Researcher: What is the target, and where does the binder sit on it?

Modeller: It is the Pvc16 N-terminal domain-containing protein from Gammaproteobacteria, or possibly one domain of it. The site is mostly helical: Tyr96, Asp97, Leu100, Lys101, Leu103, Ser104, Leu107, Thr108, Gln111 and Ser112, with Arg20, Phe140 and Leu143 nearby. Met135, Ser157 and Val158 come from strands, and Lys114, Gln136 to Leu138 and His154 to Pro156 from loops. So it offers a greasy middle with polar and positively charged surroundings. All of this is computed: nobody has made or tested any of these binders, and every statement about binding is a prediction.

Researcher: These are the sequences, each numbered from one along its chain.

Target: MLDVALKFLAGEVNAYLKSRTGLTDDIVELNPVVDEAGKYLISDGGVSIVLINMEEETATREQTYEYQYHAGQHIKLQPELKLNLYLMFAANFKLYDQALKYLSHVLTFFQSHKLFTPQSHPALDSSIQRLALDMQSLSFDQLNQVWAYIGGKHLPSVVYKARLIAIQDQSQDGVQPPISIVNMSAGGM

Starting binder, 63 residues: SEEEEEEAREEAEALAMELLEEVLEELPDMSPEDAEKLRKIMEQWAEEYMEYLLEERRKERGS

Structure prediction before any mutation:
């Protein structure tokens, strides 16, 4: 689920950057490799999306034994799963001003494209009901802590809070009337 | 030096202002909250770019 959401965002930003800059290749990549010292390796000549924090909303699941309910006694869908992902877009280019120009395009993109759903963006996996991006302005101390955690060169960057809402039980897709709902829900997909 | 520091600051602030204007031009209906966040990001970028410019000039003198 997280990997699908992050791959989707990378695809959208790559397409936007190509349209704005004439690039022919993707330059946005997901989560850099972690070296043996536990430091993130951010690739040269690109924009890396780094997951720097994740929190689950305090929403509580009402039931913990969904199979038993679907198998014949009660049909109750799990509540929505809500995640807050803190994503840093870090640009590593030889020309510092070029890095900032790419990041300004990222700002423009997400300011005009704040909400993604499978209905508005068919490339978004259907298990993700809603994906919303909110620009974050971190304090100097917060940025220093992030870069100390990453352990690499302090690069130009921008941070977004991505609010992900996923439906744990799939919709009526593959679910038949009464009896099949029980069976298909047990199948999980 | 002070003169080099001021030149680097002016260059960094000019770039940050240019980027801010470009974003605002394309997105005139930005909320006041988002506009303030954007301004803070541009201030941070200007400070970081100024430090980069000063470091690059230091390397030129050391070579």
């Amino acid at each position: 689920m997280l990997d699908v959401a992050l791959k989707f965002l990378a695809g959208e930003v790559n397409a936007y950057l190509k349209s704005r800059t004439g690039l022919t290749d993707d330059i946005v990549e997901l989560n850099p490799v972690v070296d043996e010292a536990g430091k993130y390796l951010i690739s040269d000549g690109g924009v890396s999306i780094v997951l720097i924090n994740m929190e689950e909303e305090t929403a509580t699941r009402e039931q913990t034994y969904e199979y038993q309910y679907h198998a014949g006694q009660h049909i109750k869908l799990q509540p929505e799963l809500k995640l807050n992902l803190y994503l840093m877009f870090a640009a590593n280019f030889k020309l510092y001003d070029q890095a900032l120009k790419y990041l300004s395009h990222v700002l423009t993109f997400f300011q005009s494209h704040k909400l993604f759903t499978p209905q508005s963006h068919p490339a978004l996996d259907s298990s993700i009901q809603r994906l919303a991006l909110d620009m974050q302005s971190l304090s100097f101390d917060q940025l220093n802590q992030v870069w100390a955690y990453i352990g690499g060169k302090h690069l130009p960057s921008v941070v977004y809070k991505a609010r992900l809402i996923a439906i744990q039980d799939q919709s009526q897709d593959g679910v038949q009337p009464p009896i099949s709902i029980v069976n298909m829900s047990a199948g999980g997909m | 030096s002070e003169e080099e520091e001021e030149e680097a600051r002016e260059e960094a602030e000019a770039l940050a202002m240019e980027l801010l204007e470009e974003v605002l031009e394309e997105l005139p209906d930005m909320s006041p909250e988002d506009a303030e966040k954007l301004r803070k990001i541009m201030e941070q970028w200007a400070e970081e770019y100024m430090e980069y410019l000063l470091e690059e000039r230091r390397k030129e003198r050391g070579s």

Modeller: The binder uses two helices and the loop between them. In helix 1, Leu15 and Leu19 pack on the target, and Glu26 forms a salt bridge with Arg20. Leu27 and Met30 lie in the loop. In helix 2, Asp34 pairs with Lys114, while Trp45 covers Leu100, Leu103, Ser104 and Leu107. This is the first template.

Researcher: The first trial puts tyrosine in place of Leu15, in helix 1, and histidine in place of Tyr52, in helix 2. What happens?

Modeller: The pair is predicted to bind better, so both swaps enter the template. Leu15 packs only on target Asp97. Tyr15 packs on Asp97 and Leu100 and also hydrogen-bonds to the backbone of Asp97, probably because tyrosine adds a polar hydroxyl to a large ring. His52 still packs on Tyr96, as Tyr52 did. The binder's Glu22 also gains a salt bridge with Lys101. The two swaps are not separated.

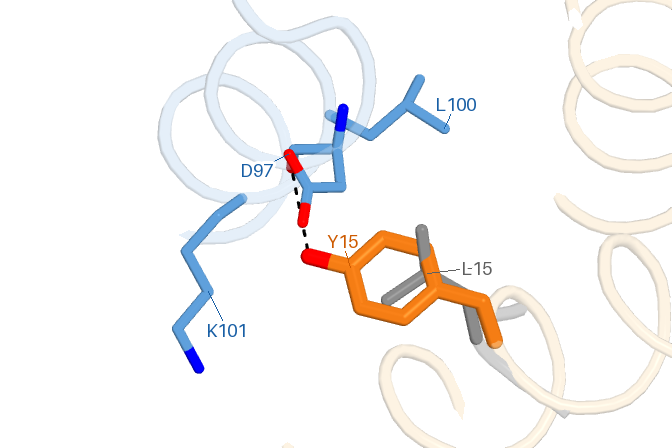
Tyrosine in place of Leu15, near target residues Asp97, Leu100 and Lys101; the old side chain is gray, the new one orange and the target's residues blue. Throughout, dashed lines are the polar contacts of just the one model drawn; the text counts only contacts that most of the models share.

Researcher: Next, asparagine replaces Met30 in the loop, and glutamine replaces Lys37 in helix 2. Does losing a greasy side chain and a charge matter?

Modeller: Hardly: this version is predicted to bind about as well as the template, which stays unchanged. Met30 packs on Gln111, and Asn30 makes no lasting contact. Gln37 keeps the hydrogen bond to the backbone of Met135 but no longer packs on Ser137. Glutamine is still polar, which may be enough here.

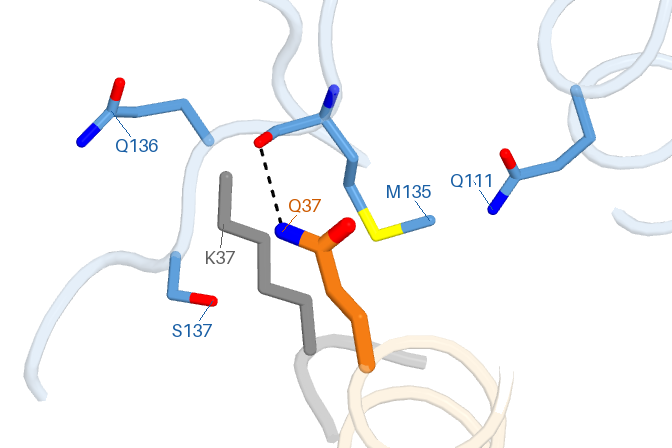
Glutamine in place of Lys37, near target residues Gln111, Met135, Gln136 and Ser137.

Researcher: Now isoleucine replaces Val23 in helix 1, and leucine replaces Gln44 in helix 2.

Modeller: That trial is predicted to bind better, and both swaps are carried forward. Val23 only grazes Ser104 and Thr108, whereas Ile23 packs on Ser104 and Leu107. Gln44 packs on Leu143; Leu44 packs on Phe140. Larger or greasier side chains plausibly suit these hydrophobic neighbors, though the trial can't say which swap matters more.

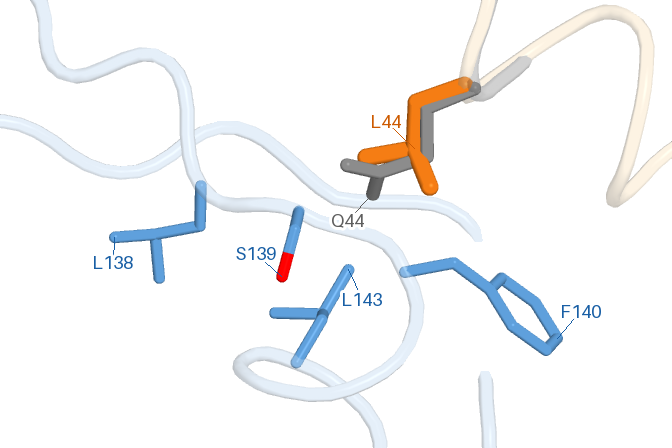
Leucine in place of Gln44, near target residues Leu138, Ser139, Phe140 and Leu143.

Researcher: The next trial has four swaps: phenylalanine in place of Tyr15, isoleucine in place of Arg57, alanine in place of Arg61 and glutamine in place of Ser63.

Modeller: Together they are predicted to bind far worse, so the template stands. Residues 57, 61 and 63, towards the binder's end, touch nothing before or after. Tyr15 loses both its packing and its hydrogen bond when it becomes Phe15. The missing hydroxyl is a likely contributor, but the four swaps are not tested apart.

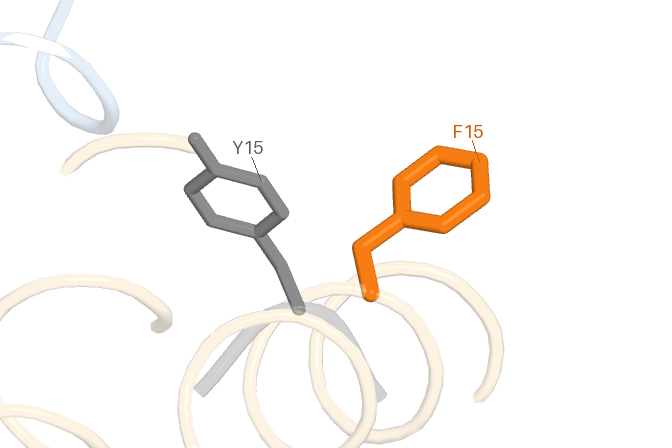
Phenylalanine in place of Tyr15, with the old binder laid onto the new pose and no target residue close enough to be drawn.

Researcher: What about four swaps along helix 2: lysine in place of Leu38, aspartate in place of Glu48, leucine in place of Tyr49 and glutamine in place of Glu51?

Modeller: This version is predicted to bind far worse and is dropped. The model settles on no reliable placement, so there are no new contacts to compare. In the template, Glu48 packs on Phe140 and hydrogen-bonds to His154, and Tyr49 packs on Tyr96 and Leu100. Leu38 and Glu51 have only marginal contact. Losing the ring at 49 may hurt, but no single swap can be blamed.

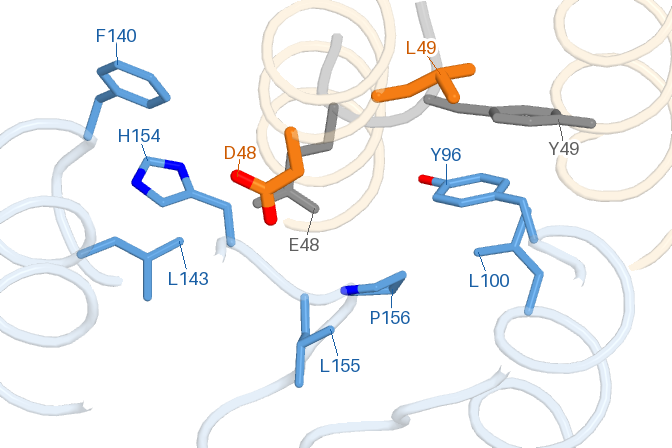
Aspartate in place of Glu48 and leucine in place of Tyr49, near target residues Tyr96, Leu100, Phe140, Leu143, His154, Leu155 and Pro156.

Researcher: Another four: phenylalanine in place of Leu27, phenylalanine in place of Trp45, methionine in place of Glu48 and alanine in place of Gly62.

Modeller: This set is predicted to bind better, and all four swaps join the template. Phe27 keeps Leu27's packing on Thr108 and Gln111 and adds Ser112. Phe45 gives up Trp45's contacts with Ser104 and Leu107 and its hydrogen bond to the backbone of Ser157, but keeps Leu100 and Leu103 and gains Val158. Met48 exchanges Phe140 and the His154 hydrogen bond for packing on His154 and Pro156. Residue 62 touches nothing. More greasy surface at 27 and 48 may help, though the credit is shared.

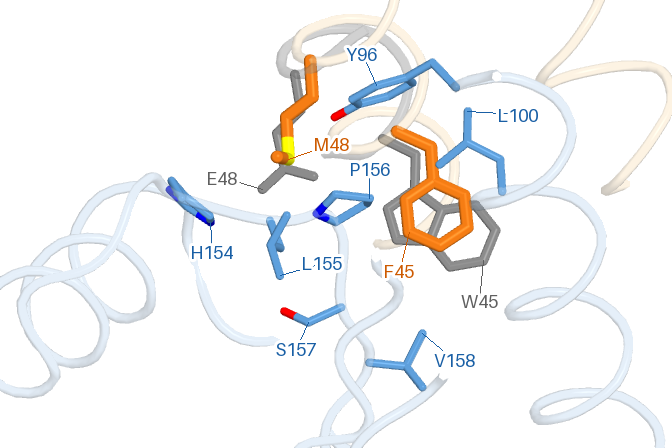
Phenylalanine in place of Trp45 and methionine in place of Glu48, near target residues Tyr96, Leu100, His154, Leu155, Pro156, Ser157 and Val158.

Researcher: From there, aspartate replaces Glu22, phenylalanine replaces Lys37, glutamate replaces Lys40 and threonine replaces Phe45.

Modeller: The result is predicted to bind far worse, and the template holds. Again the pose is too uncertain to read. At stake are Glu22's salt bridge with Lys101, Lys37's hydrogen bond to the backbone of Met135, Lys40's packing on Ser137 and Phe45's packing on Leu100, Leu103 and Val158. Threonine is much smaller than phenylalanine, a plausible part of the loss.

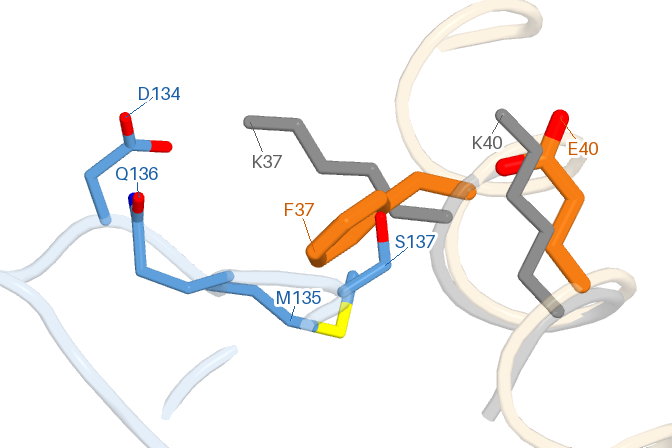
Phenylalanine in place of Lys37 and glutamate in place of Lys40, laid onto the earlier design's pose near target residues Asp134, Met135, Gln136 and Ser137.

Researcher: Valine in place of Leu19 and methionine in place of His52 look like gentler swaps. Are they?

Modeller: No, the pair is predicted to bind far worse, and neither is kept. Leu19 packs on Leu100, Lys101 and Ser104; Val19 just grazes Ser104, probably because it is shorter. Met52 still packs on Tyr96. Glu22 also loses its salt bridge with Lys101, while a few contacts appear elsewhere.

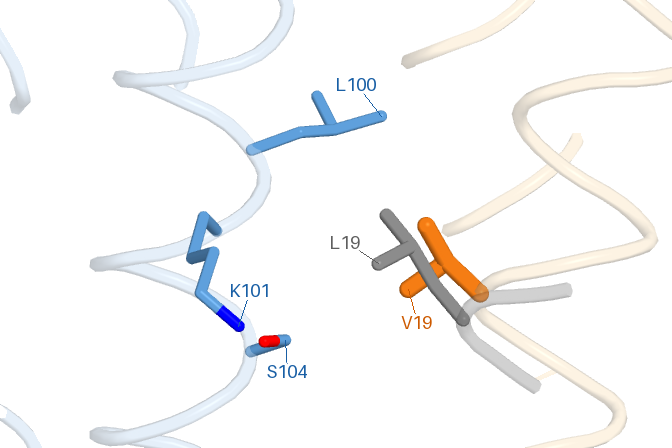
Valine in place of Leu19, near target residues Leu100, Lys101 and Ser104.

Researcher: Then histidine goes in place of Phe27, and isoleucine in place of Phe45.

Modeller: These two are predicted to bind worse, so both phenylalanines remain. His27 gains a hydrogen bond to the backbone of Thr108 and still packs on Gln111 and Ser112. Ile45 keeps Leu100 but loses Leu103 and Val158. The smaller, non-aromatic side chain at 45 is one likely reason.

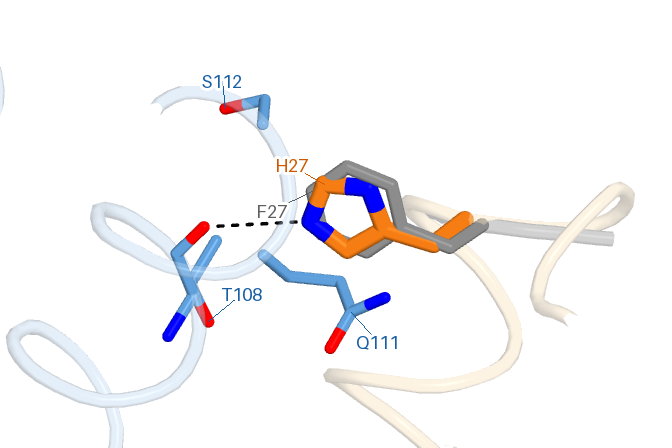
Histidine in place of Phe27, near target residues Thr108, Gln111 and Ser112.

Researcher: The next set is phenylalanine in place of Leu19, serine in place of Glu26, arginine in place of Asp34 and methionine in place of Leu44.

Modeller: It is predicted to bind far worse, and the template is unchanged. Phe19 and Met44 keep their predecessors' contacts, and Met44 adds Ser139. But Ser26 loses the salt bridge with Arg20, and Arg34 puts a positive charge near Lys114 where Asp34 made a salt bridge. Arg34 does pair with Asp134. The lost and reversed charges are the likeliest explanation.

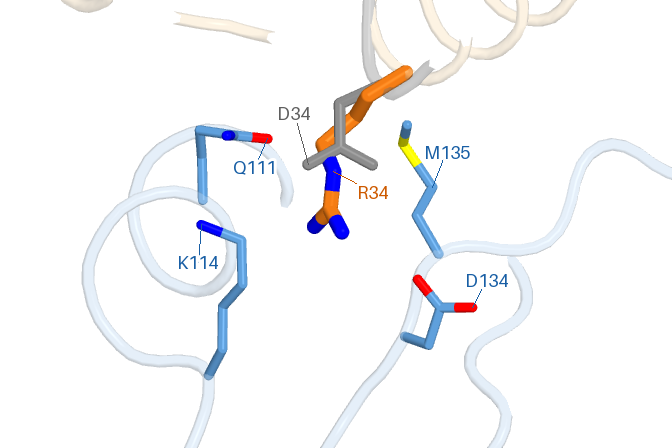
Arginine in place of Asp34, near target residues Gln111, Lys114, Asp134 and Met135.

Researcher: What if two starting residues return, glutamate in place of Met48 and tyrosine in place of His52?

Modeller: The reversal is predicted to bind far worse and isn't adopted. No dependable pose emerges, so only the template's contacts can be described: Met48 packs on His154 and Pro156, His52 on Tyr96. Both residues were tolerated in earlier templates, and these contacts don't explain so large a drop.

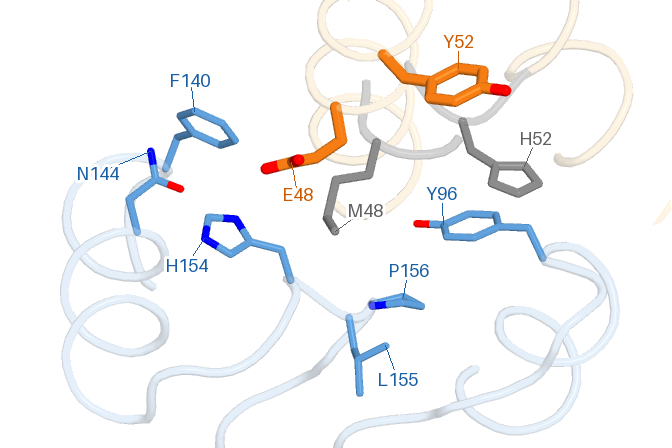
Glutamate in place of Met48 and tyrosine in place of His52, near target residues Tyr96, Phe140, Asn144, His154, Leu155 and Pro156.

Researcher: Serine in place of Phe27, then, with tryptophan in place of His52?

Modeller: This one is predicted to bind about equally well, so the template stays. Ser27 keeps only Gln111, losing Thr108 and Ser112. Trp52 packs on Leu95 as well as Tyr96, and Glu26 now packs on Thr108. The larger ring at 52 may offset the smaller side chain at 27.

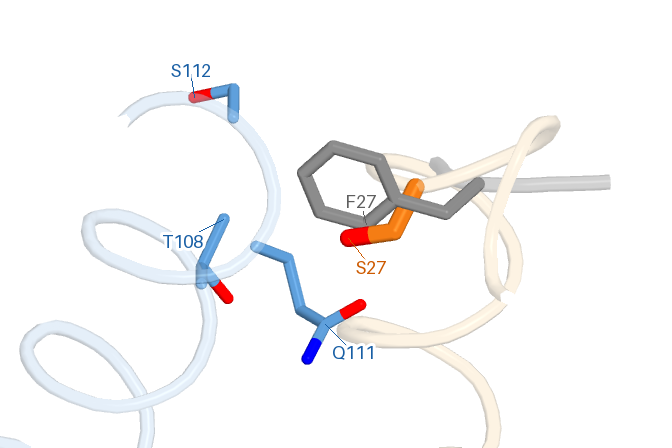
Serine in place of Phe27, near target residues Thr108, Gln111 and Ser112.

Researcher: And histidine in place of Tyr15, with leucine in place of Phe45?

Modeller: That combination is predicted to bind worse and is set aside. His15 still packs on Asp97 and Leu100 but lacks the hydrogen bond to Asp97's backbone. Leu45 keeps Leu100, loses Leu103 and Val158, and gains Pro156. Glu22's salt bridge with Lys101 goes too. Losing the aromatic ring at 45 may contribute.

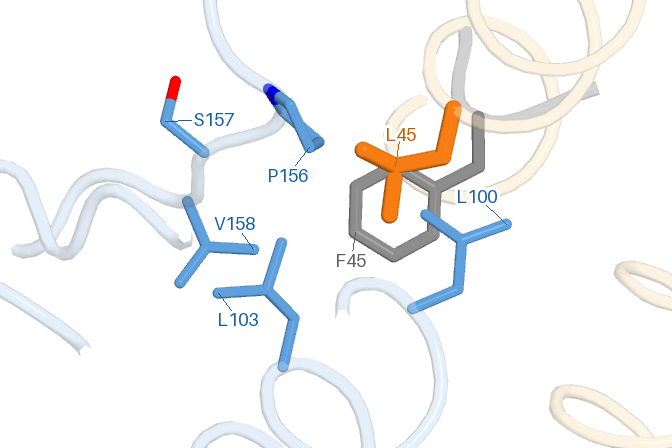
Leucine in place of Phe45, near target residues Leu100, Leu103, Pro156, Ser157 and Val158.

Researcher: Next come threonine in place of Phe27 and phenylalanine in place of Asp34.

Modeller: They are predicted to bind far worse, so Phe27 and Asp34 stay. Thr27 packs only on Gln111. Phe34 also packs on Gln111 but cannot replace Asp34's salt bridge with Lys114, since it has no charge; that is a probable cause. The salt bridge between Glu26 and Arg20 is lost as well.

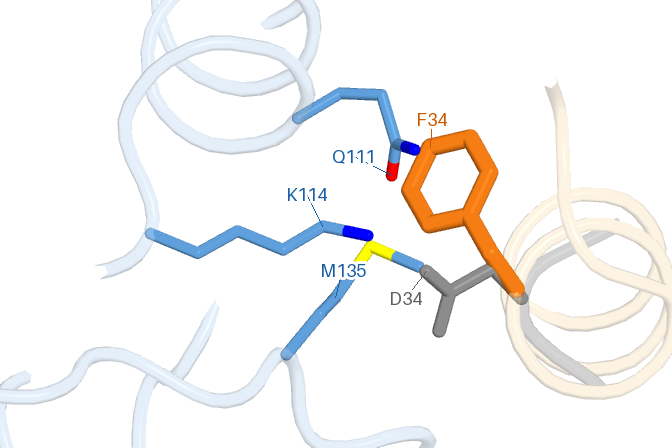
Phenylalanine in place of Asp34, near target residues Gln111, Lys114 and Met135.

Researcher: Four more: lysine in place of Leu19, lysine in place of Phe27, alanine in place of Ile41 and leucine in place of Phe45.

Modeller: The set is predicted to bind far worse, and none is kept. The model gives no trustworthy pose. In the template, all four residues pack on the target, with Ile41 covering Leu107, Met135 and Ser137. Charged or smaller replacements probably suit such packing poorly.

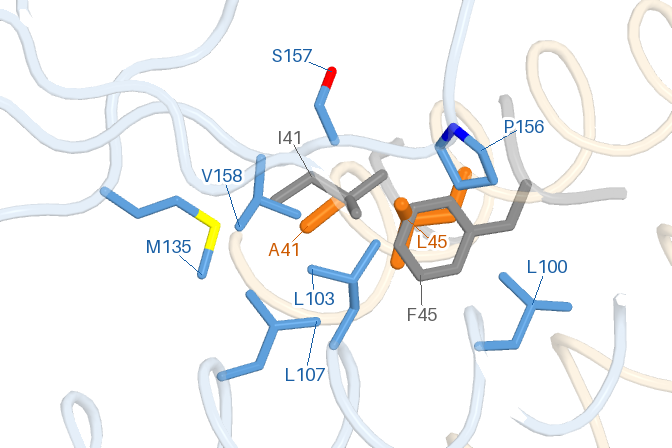
Leucine in place of Phe45 and alanine in place of Ile41, near target residues Leu100, Leu103, Leu107, Met135, Pro156, Ser157 and Val158.

Researcher: Now tyrosine replaces Leu19, leucine replaces Ile41, methionine replaces Leu44 and arginine replaces Tyr49.

Modeller: This version, too, is predicted to bind far worse, leaving the template as it is. Tyr19 and Met44 keep the old contacts. Leu41 trades Met135 and Ser137 for Val158. Arg49 gains a salt bridge with Asp97 but loses packing on Leu100. Elsewhere, Tyr15 loses its hydrogen bond and Glu22 its salt bridge. Those losses may matter, but the contacts only partly account for the size of the drop.

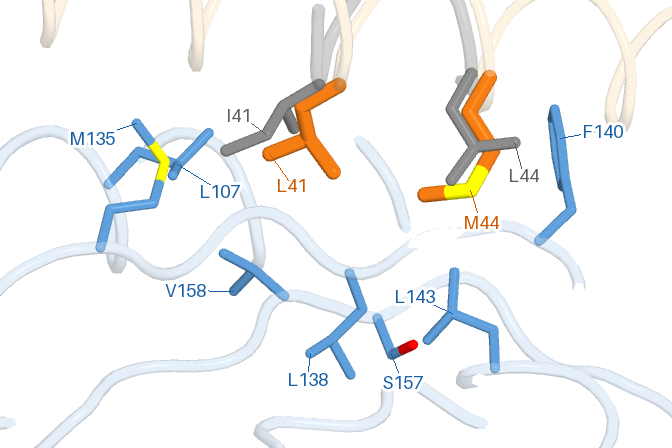
Leucine in place of Ile41 and methionine in place of Leu44, near target residues Leu107, Met135, Leu138, Phe140, Leu143, Ser157 and Val158.

Researcher: And aspartate in place of Glu22, arginine in place of Phe27, arginine in place of Lys37 and lysine in place of Met48?

Modeller: Those four are predicted to bind far worse, and the template survives. The binder shifts on the target. Asp22 hydrogen-bonds to His154 instead of pairing with Lys101, Arg27 and Arg37 make no lasting contact, and Lys48 only brushes Ser104 and Leu107. Charge replacing greasy surface at 27 and 48 is a plausible part of the problem.

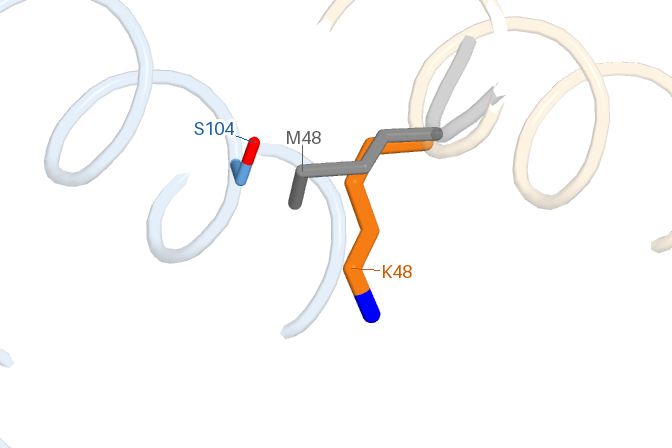
Lysine in place of Met48, with the old binder laid onto the new pose near target residue Ser104.

Researcher: Which design stands at the end?

Modeller: The template from the trial that brought in Phe27, Phe45, Met48 and Ala62. It also carries Tyr15, Ile23, Leu44 and His52, and is predicted to bind far better than the starting binder.

Final binder: SEEEEEEAREEAEAYAMELLEEILEEFPDMSPEDAEKLRKIMELFAEMYMEHLLEERRKERAS

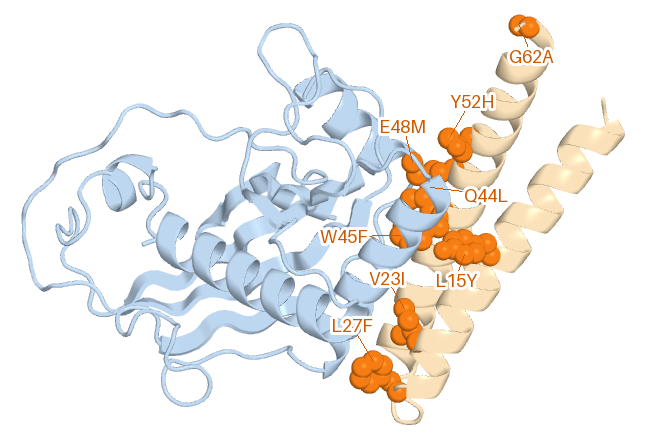
The whole final complex, with the target pale blue, the binder pale orange and the side chains that differ from the start shown as orange spheres.

Researcher: So what does this target want from a binder?

Modeller: The predictions favor a greasy core flanked by well-placed charges. At 19, leucine fits Leu100, Lys101 and Ser104; every set replacing it fares far worse, even when a larger ring keeps the contacts. At 45, phenylalanine is favored over threonine, isoleucine and leucine. Ile23, Ile41, Leu44 and Met48 supply further packing, and Tyr49 an aromatic surface for Tyr96 and Leu100.

Around that core, the predictions favor tyrosine at 15, which can both pack and hydrogen-bond, and negative charge at 22, 26 and 34, facing Lys101, Arg20 and Lys114. Positions 27 and 52 look more forgiving: serine and tryptophan there, together, cost nothing clear. Glutamine is tolerated at 37.

What to avoid, on these predictions, is shrinking or charging the core, or removing the negative charge at 34. Every trial combines swaps, so these are leanings for each position, not isolated effects.